Editing a minibinder against a nuclear transport factor 2 family protein

The target, a nuclear transport factor 2 family protein from Streptomycetaceae: MADTGLDAVDCLDITDACNRMALYIDHHRWDDLGALFTDVIDRDYTGIFGGEPETITREAFIARAAGRMPNFAATQHLVSGHIAAGSGDEATCTAQVQASHYLPTTTGGSMWTCGGQYDLRLVRTRGTWLISSVTATQCWATGNFEVMRIAMGMN

The starting binder, 93 residues long: SRHLSPEEKKQHEEEEEQIKQYSKEILSLAPEEKKPDLKFILGFLMPVLDQSPANPENAREQAQSIRRYVERRLPDLSPEIKERFDKIFEILS

Predicted starting complex, target first:
Amino acid sequence: MADTGLDAVDCLDITDACNRMALYIDHHRWDDLGALFTDVIDRDYTGIFGGEPETITREAFIARAAGRMPNFAATQHLVSGHIAAGSGDEATCTAQVQASHYLPTTTGGSMWTCGGQYDLRLVRTRGTWLISSVTATQCWATGNFEVMRIAMGMN
Amino acid sequence: SRHLSPEEKKQHEEEEEQIKQYSKEILSLAPEEKKPDLKFILGFLMPVLDQSPANPENAREQAQSIRRYVERRLPDLSPEIKERFDKIFEILS
């Protein structure tokens, strides 16, 4: 049986970083969002959007979010059930996610919602936990695909 | 365990390869100006297939939603492209 290897303050800080990532995306707080990440990020959103996993700069990751998220009238990423683990200056965080996307349309409904999880890797640098890897896995989705196509496919 | 027998896993891999091939053909046939929209739509289809062994009803519902979008909002696609979408949606049904 392995210990988590993290003290309580570390677990709170890691959980906070995950929560802030979701909040800053929904509120378009791009500078704050960027501050949560290492300079280079491993990103795997293939479980939601297809394609391939990638290694990209923080700036490219933020630019992609900033080009897509404002196209919705609103989004809400609810995260919970955080499980943090790690040792030394390396950690992971898994969280359940339910993300709702709202865009009024003329047909089919105004919502698209997906449920799944985040799997994060984090590194501690100078006392601060930074996210170095994000994997997003979709378990289900419901609602009107047109919401996603209009808002996400325009860019 | 994965919940897939060896035969089911092989079938799933074949379906994955078929959808990848039809997607490639759709993009090859598409006018350049339509390729970004089509690439985005096609990108959503692989996650639908990947979740289908574990959550087949939800995967089917997602496929139907994408199908309705294609039929309503892209009515001017060539017959050759529509045929390939029909093949993909048969696999995902």
């Amino acid at each position: 049986m392995a210990d988590t290897g993290l003290d309580a303050v570390d677990c709170l800080d890691i959980t906070d970083a995950c929560n802030r990532m979701a909040l800053y995306i929904d509120h378009h707080r791009w500078d704050d969002l960027g501050a949560l990440f290492t300079d280079v990020i491993d990103r795997d959103y293939t479980g939601i959007f297809g394609g391939e996993p990638e290694t990209i700069t923080r700036e490219a990751f933020i630019a992609r979010a900033a080009g897509r998220m404002p196209n919705f009238a609103a989004t809400q990423h609810l995260v919970s059930g955080h499980i943090a683990a790690g040792s030394g200056d390396e950690a992971t965080c898994t969280a359940q996610v339910q993300a709702s996307h709202y865009l009024p349309t003329t047909t089919g409904g105004s919502m698209w919602t997906c449920g799944g999880q985040y799997d994060l890797r984090l590194v501690r640098t100078r006392g601060t936990w930074l996210i170095s890897s994000v994997t997003a896995t979709q378990c289900w989705a419901t609602g009107n695909f047109e919401v996603m196509r209009i808002a996400m496919g325009m860019n | 365990s994965r919940h897939l027998s060896p035969e089911e896993k092989k079938q799933h891999e074949e379906e994955e390869e078929q959808i990848k091939q039809y997607s490639k053909e759709i993009l090859s046939l598409a006018p350049e100006e339509k390729k970004p929209d089509l690439k985005f739509i096609l990108g959503f289809l692989m996650p639908v297939l990947d979740q289908s062994p574990a959550n087949p009803e939800n995967a089917r519902e997602q496929a139907q939603s994408i199908r309705r979008y294609v039929e309503r909002r892209l009515p001017d696609l060539s017959p050759e492209i529509k045929e390939r979408f029909d093949k993909i949606f048969e696999i995902l049904s």

The site includes a helical stretch of the target carrying F145, E146, M148, R149 and M152, a strand running from Q138 to T142, nearby W112, and the segment from T46 to G50. The binder meets it mainly with its second and third helices. All structures and binding effects described here come from computation, and none from measurement. Every edit is in the binder, and each variant is compared with the baseline, the best design up to that point.

Q: The binder's Q62, in helix 3, hydrogen bonds to the target's Q138 and rests against A141. What does Q62K do?

A: It is predicted to be harmful, and the variant cannot be placed reliably on the target. Lysine replaces a neutral amide with a positive group that cannot accept hydrogen bonds, which may suit this uncharged strand poorly.

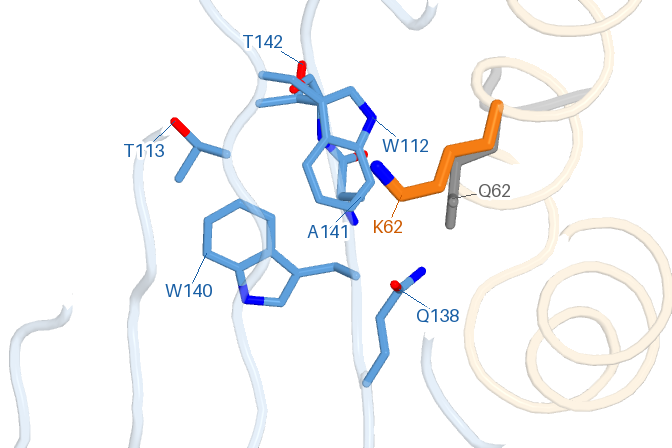
Q62K overlaid on the earlier pose near the target's Q138 and A141, with the old side chain gray, the new one orange and target residues blue. Throughout, dashed lines are the polar contacts of just the one model drawn; the text counts only contacts that most of the models share.

Q: In helix 2, the binder's D37 forms a salt bridge with the target's R149. How does D37N fare?

A: Computed binding goes down, and the pose becomes uncertain. Asparagine has nearly the shape of aspartate but no charge, so losing the attraction to arginine is the likely cause.

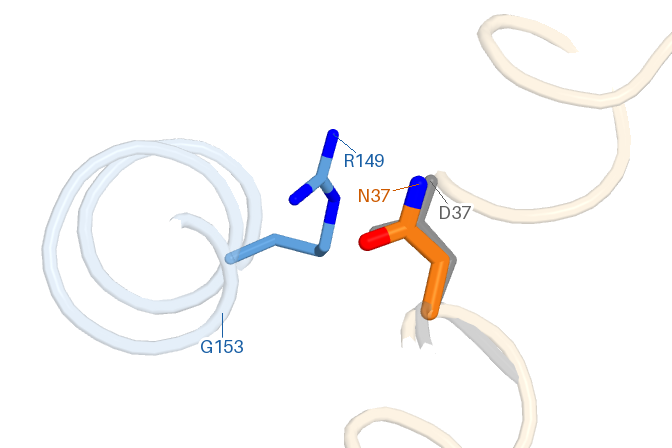
D37N overlaid on the earlier pose, beside the target's R149 and G153.

Q: The binder's F44, also in helix 2, sits against the target's F49, W112, F145 and M148. What follows from F44Q?

A: The calculation disfavors it and finds no dependable binding arrangement. A polar amide is probably a poor substitute for a flat, nonpolar ring among three aromatic side chains and a methionine.

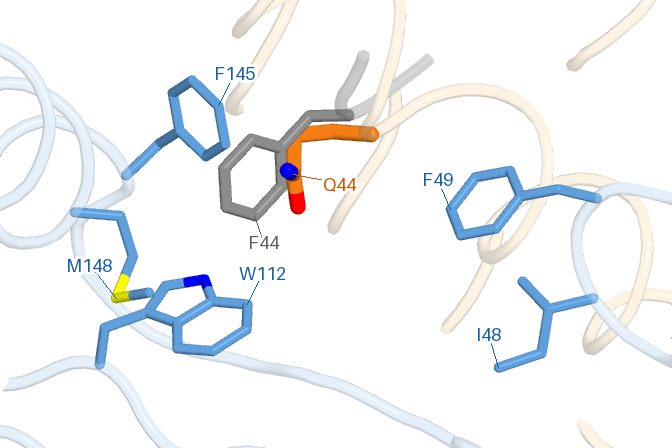
F44Q with the target's F49, W112, F145 and M148.

Q: D37E+Q62D changes both the binder's partner for target R149 and its contact with target Q138 and A141. What is the result?

A: Predicted affinity decreases, with no trustworthy pose to inspect. Glutamate keeps the charge but may reach too far, while aspartate at 62 is shorter than glutamine and adds a charge. Either edit, or both, could be responsible.

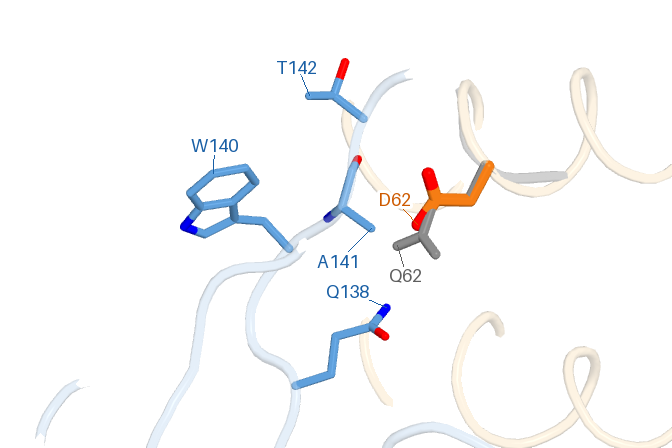
Q62D overlaid on the earlier pose, near the target's Q138 and A141.

Q: The binder's N58, in helix 3, leans on the target's W140 and hydrogen bonds to the backbone of A141. What about N58D?

A: This edit is expected to hurt, and the placement of the binder is left in doubt. Asparagine can donate a hydrogen bond to a backbone carbonyl and aspartate ordinarily cannot, which may explain the loss. The starting design is still the baseline.

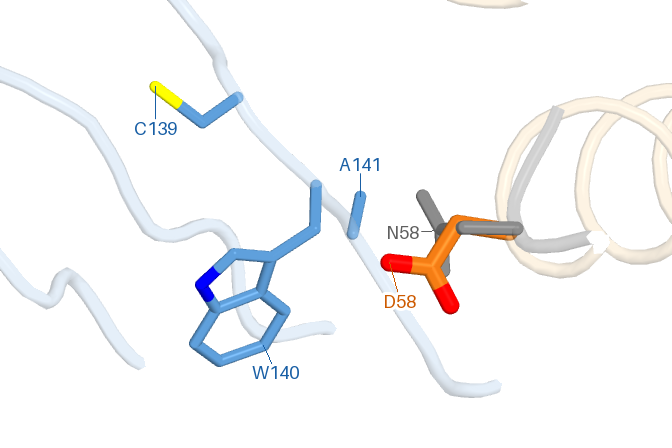
N58D overlaid on the earlier pose, beside the target's W140 and A141.

Q: The binder's S5 lies in a loop with no lasting target contact, while I66 in helix 3 touches the target's F145. How does S5T+I66V compare?

A: Computed binding goes up sharply, and this variant becomes the baseline. T5 makes no lasting contact either, and V66 still touches F145. A side chain one carbon smaller may let the helix settle better against that ring, but the edits are not tested separately, so this remains an inference.

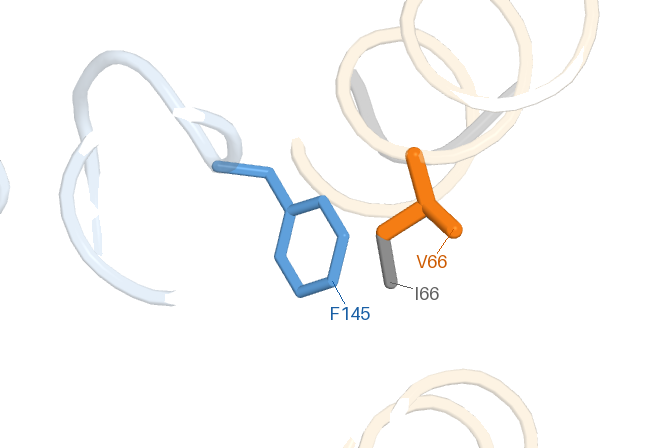
I66V next to the target's F145.

Q: In this baseline, the binder's D37 both touches and pairs by charge with the target's R149, and its P47 in helix 2 lies against the target's G47, I48 and G50. What does D37S+P47D do?

A: It is strongly disfavored by the calculation, which yields no reliable pose. Serine cannot form the salt bridge, and aspartate brings a charge to a largely nonpolar patch. Their shares of the loss cannot be separated.

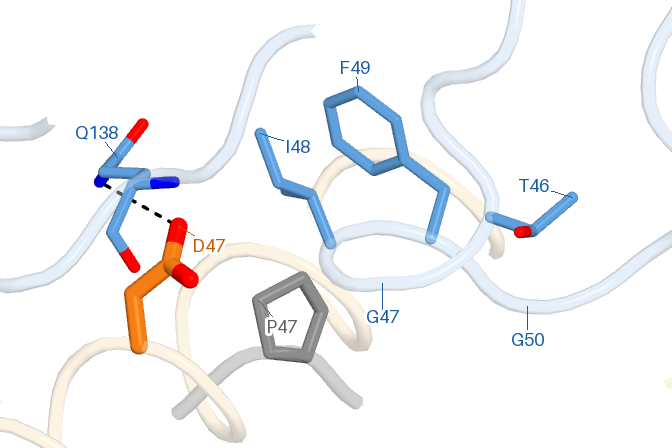
P47D with the target's G47, I48 and G50.

Q: The binder's F40, in helix 2, contacts the target's F145, M148, R149, M152 and G153. What happens with F40Y?

A: Predicted affinity decreases steeply, and the model no longer settles on a pose. Tyrosine adds only a hydroxyl, so the ring's tip probably lies where there is no room or no hydrogen-bond partner for one.

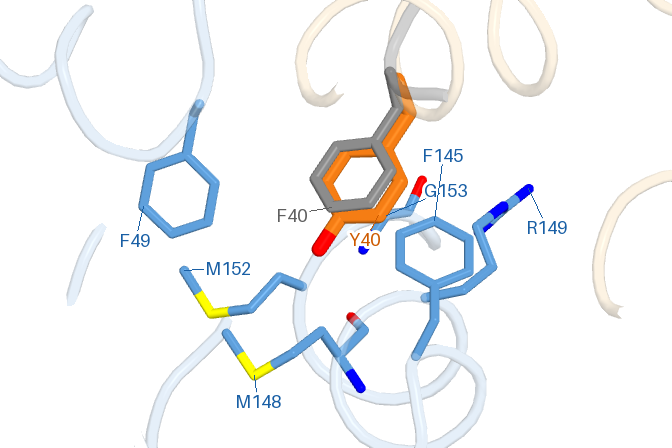
F40Y overlaid on the earlier pose, among the target's F145, M148, R149, M152 and G153.

Q: P47A+Q62L replaces the binder's proline against target G47, I48 and G50, and its glutamine against target Q138 and A141. How does it fare?

A: The pair is predicted to be harmless but no real improvement, so it is not carried forward. A47 touches only I48, while L62 gives up the hydrogen bond and contacts W112 and A141. Elsewhere, the binder's F40 loses the target's M148 and G153, and its F44 loses F49. The new nonpolar contact may offset these losses. Evidently neither the proline nor the bond to Q138 is indispensable in this combination.

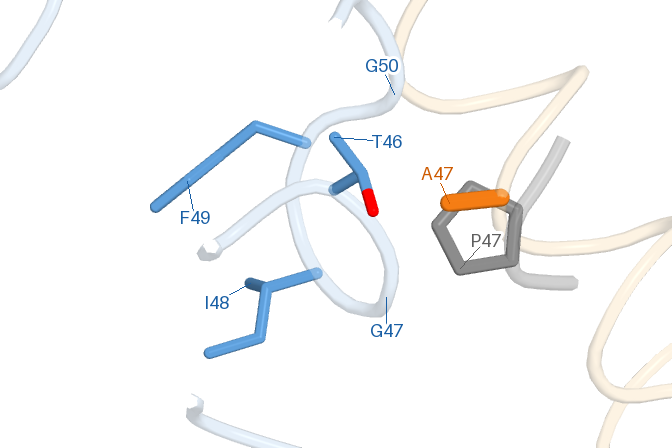
P47A beside the target's G47, I48 and G50.

Q: The binder's V66 rests against the target's F145. What is the effect of V66A?

A: It is expected to hurt badly, and no convincing pose emerges. Alanine is probably too short to reach the ring, leaving a gap where valine's two methyl groups sit.

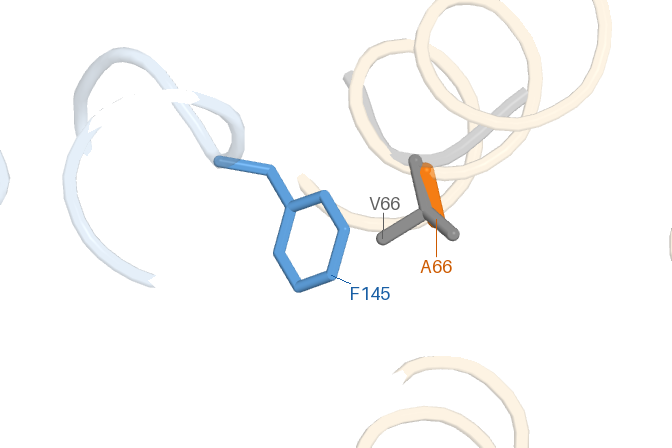
V66A overlaid on the earlier pose, next to the target's F145.

Q: The binder's F44 now contacts the target's F49, W112 and F145. What does F44L do?

A: Computed binding goes far down, and the binder's position is uncertain. Leucine is nonpolar but smaller than phenylalanine and not flat. Together with F44Q, this suggests that the aromatic cluster needs the size and shape of a ring as well as nonpolar character.

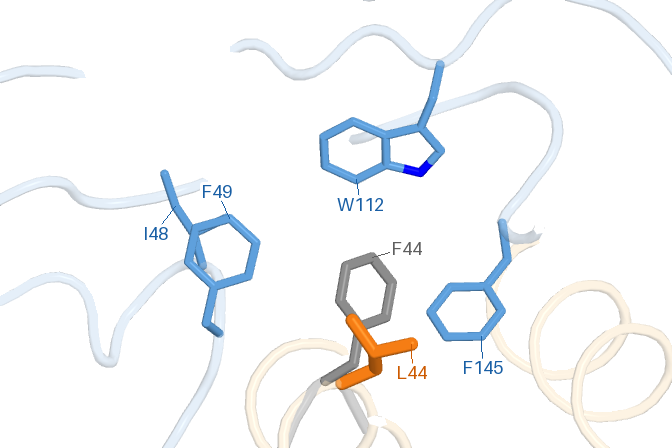
F44L overlaid on the earlier pose, with the target's F49, W112 and F145.

Q: Returning to the binder's V66 and its contact with target F145, how does V66L compare?

A: The calculation disfavors it heavily. L66 still touches F145, and the binder's Y69 gains a hydrogen bond to the target's E146. However, the binder's S65 loses its bond to the F145 backbone, and D37 no longer nestles against R149. Leucine may nudge the helix out of place. With alanine apparently too small and isoleucine belonging to the weaker-predicted start, valine seems the best fit of the four.

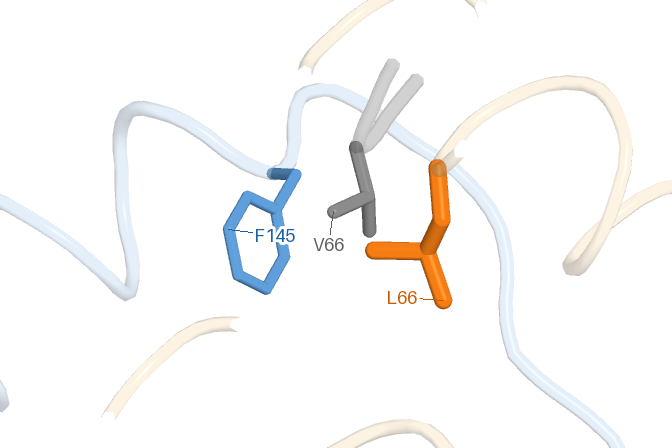
V66L next to the target's F145.

Q: The binder's D37 lies against the target's R149 and forms a salt bridge with it. What follows from D37W?

A: It is predicted to be very harmful, leaving no dependable pose. Tryptophan can stack on arginine, but it removes the charge and adds much bulk. Every variant that replaces D37 has lower computed binding, consistent with a preference for a short acidic side chain.

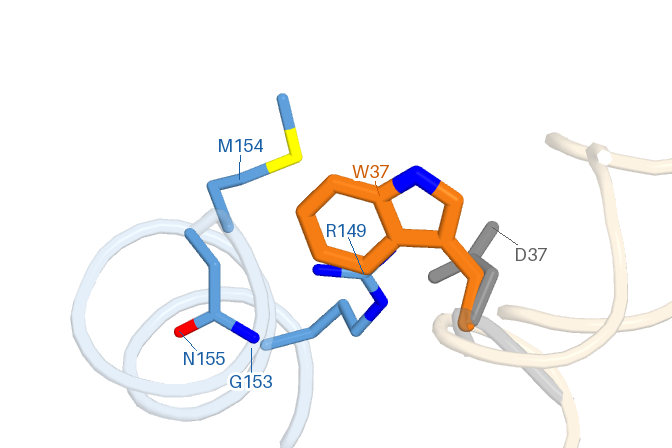
D37W overlaid on the earlier pose, near the target's R149, G153 and M154.

Q: In helix 3, the binder's S65 hydrogen bonds to the target backbone at G143 and F145. What happens with S65A?

A: Predicted affinity decreases greatly. A65 makes no persistent target contact, and helix 2 loosens too: the binder's D37, I41 and F44 lose close packing with the target's R149, F145 and F49, respectively. The serine hydroxyl probably anchors the binder in a position that those other contacts depend on.

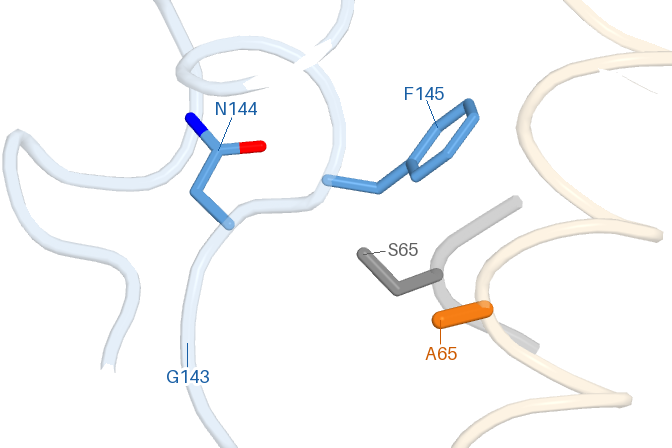
S65A with the target's G143, N144 and F145.

Q: The binder's Q51, in helix 2, touches the target's Q138 and C139. How does Q51L fare?

A: It is strongly favored by the calculation and becomes the baseline. L51 touches only C139, and the binder's E61 gains a hydrogen bond to the target's T142. Glutamine makes no hydrogen bond to the target here, so a nonpolar side chain may suit the cysteine better. The contacts alone do not fully explain the size of the gain.

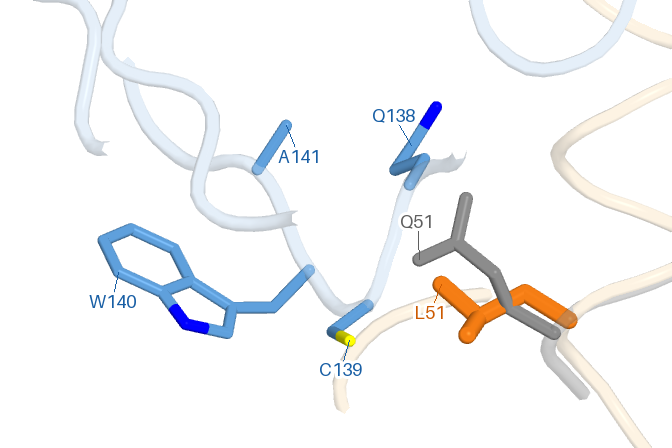
Q51L beside the target's Q138 and C139.

Q: In helix 3, the binder's Y69 lies against the target's F145, E146 and R149, while R73 hydrogen bonds to the target's T106 and touches E146, forming a salt bridge. What does Y69D+R73N do?

A: Computed binding goes up, and both edits are kept. D69 retains all three neighbors and forms a salt bridge with R149, although it also sits near the like-charged E146. N73 hydrogen bonds to the target's T107 and E146, and the binder's I41 gains contact with R149. A second acidic partner for R149 may outweigh the repulsion and the lost salt bridge to E146, but neither edit can be credited alone.

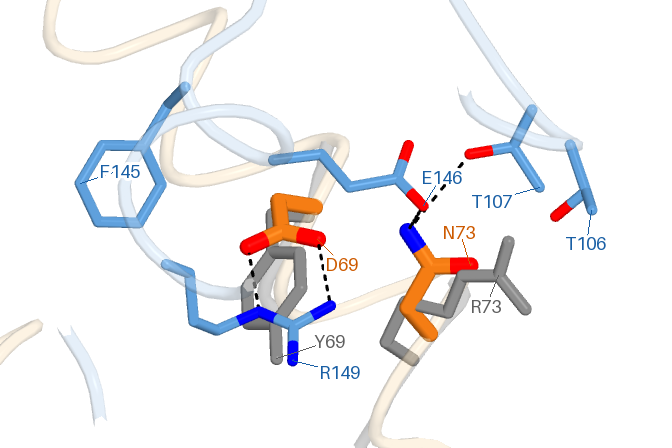
Y69D+R73N with the target's T106, T107, F145, E146 and R149.

That last variant is the best design overall. It carries S5T+Q51L+I66V+Y69D+R73N, has a confidently modelled interface, and is predicted to bind far better than the start.

Its sequence: SRHLTPEEKKQHEEEEEQIKQYSKEILSLAPEEKKPDLKFILGFLMPVLDLSPANPENAREQAQSVRRDVERNLPDLSPEIKERFDKIFEILS

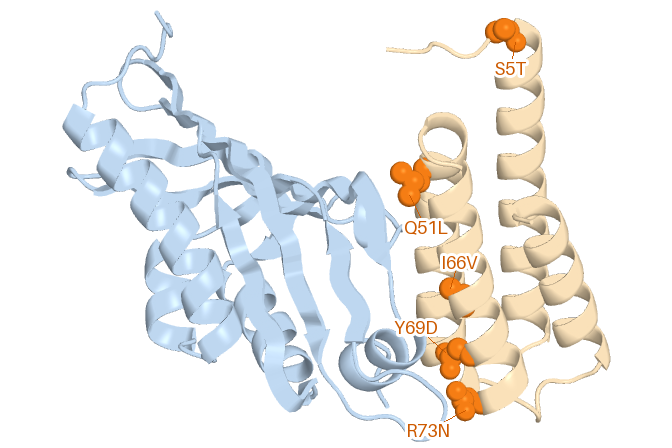
The final complex, with the target pale blue, the binder pale orange and the side chains that differ from the start as orange spheres.

What the predictions favor for this target is a closely fitted nonpolar core around its F145. The binder supplies phenylalanines at 40 and 44, which also reach the target's F49, W112, M148 and M152, along with isoleucine at 41 and valine at 66. Leucine is favored at binder position 51, against the target's C139.

Around that core, the predictions favor small, well-placed polar groups on the binder: serine at 65 and asparagine at 58 for the target backbone, and aspartate at 37 for the target's R149. Aspartate at 69 and asparagine at 73 are favored as a pair. Binder positions 47 and 62 allow some freedom, accepting alanine and leucine together.

The changes to avoid, by these calculations, are adding a hydroxyl at 40, removing the ring at 44, going smaller or larger than valine at 66, and losing the charge at 37 or the hydroxyl at 65. Aspartate at 58 and lysine at 62 are also disfavored, while aspartate at 47 or 62 is suspect, though seen only alongside other edits.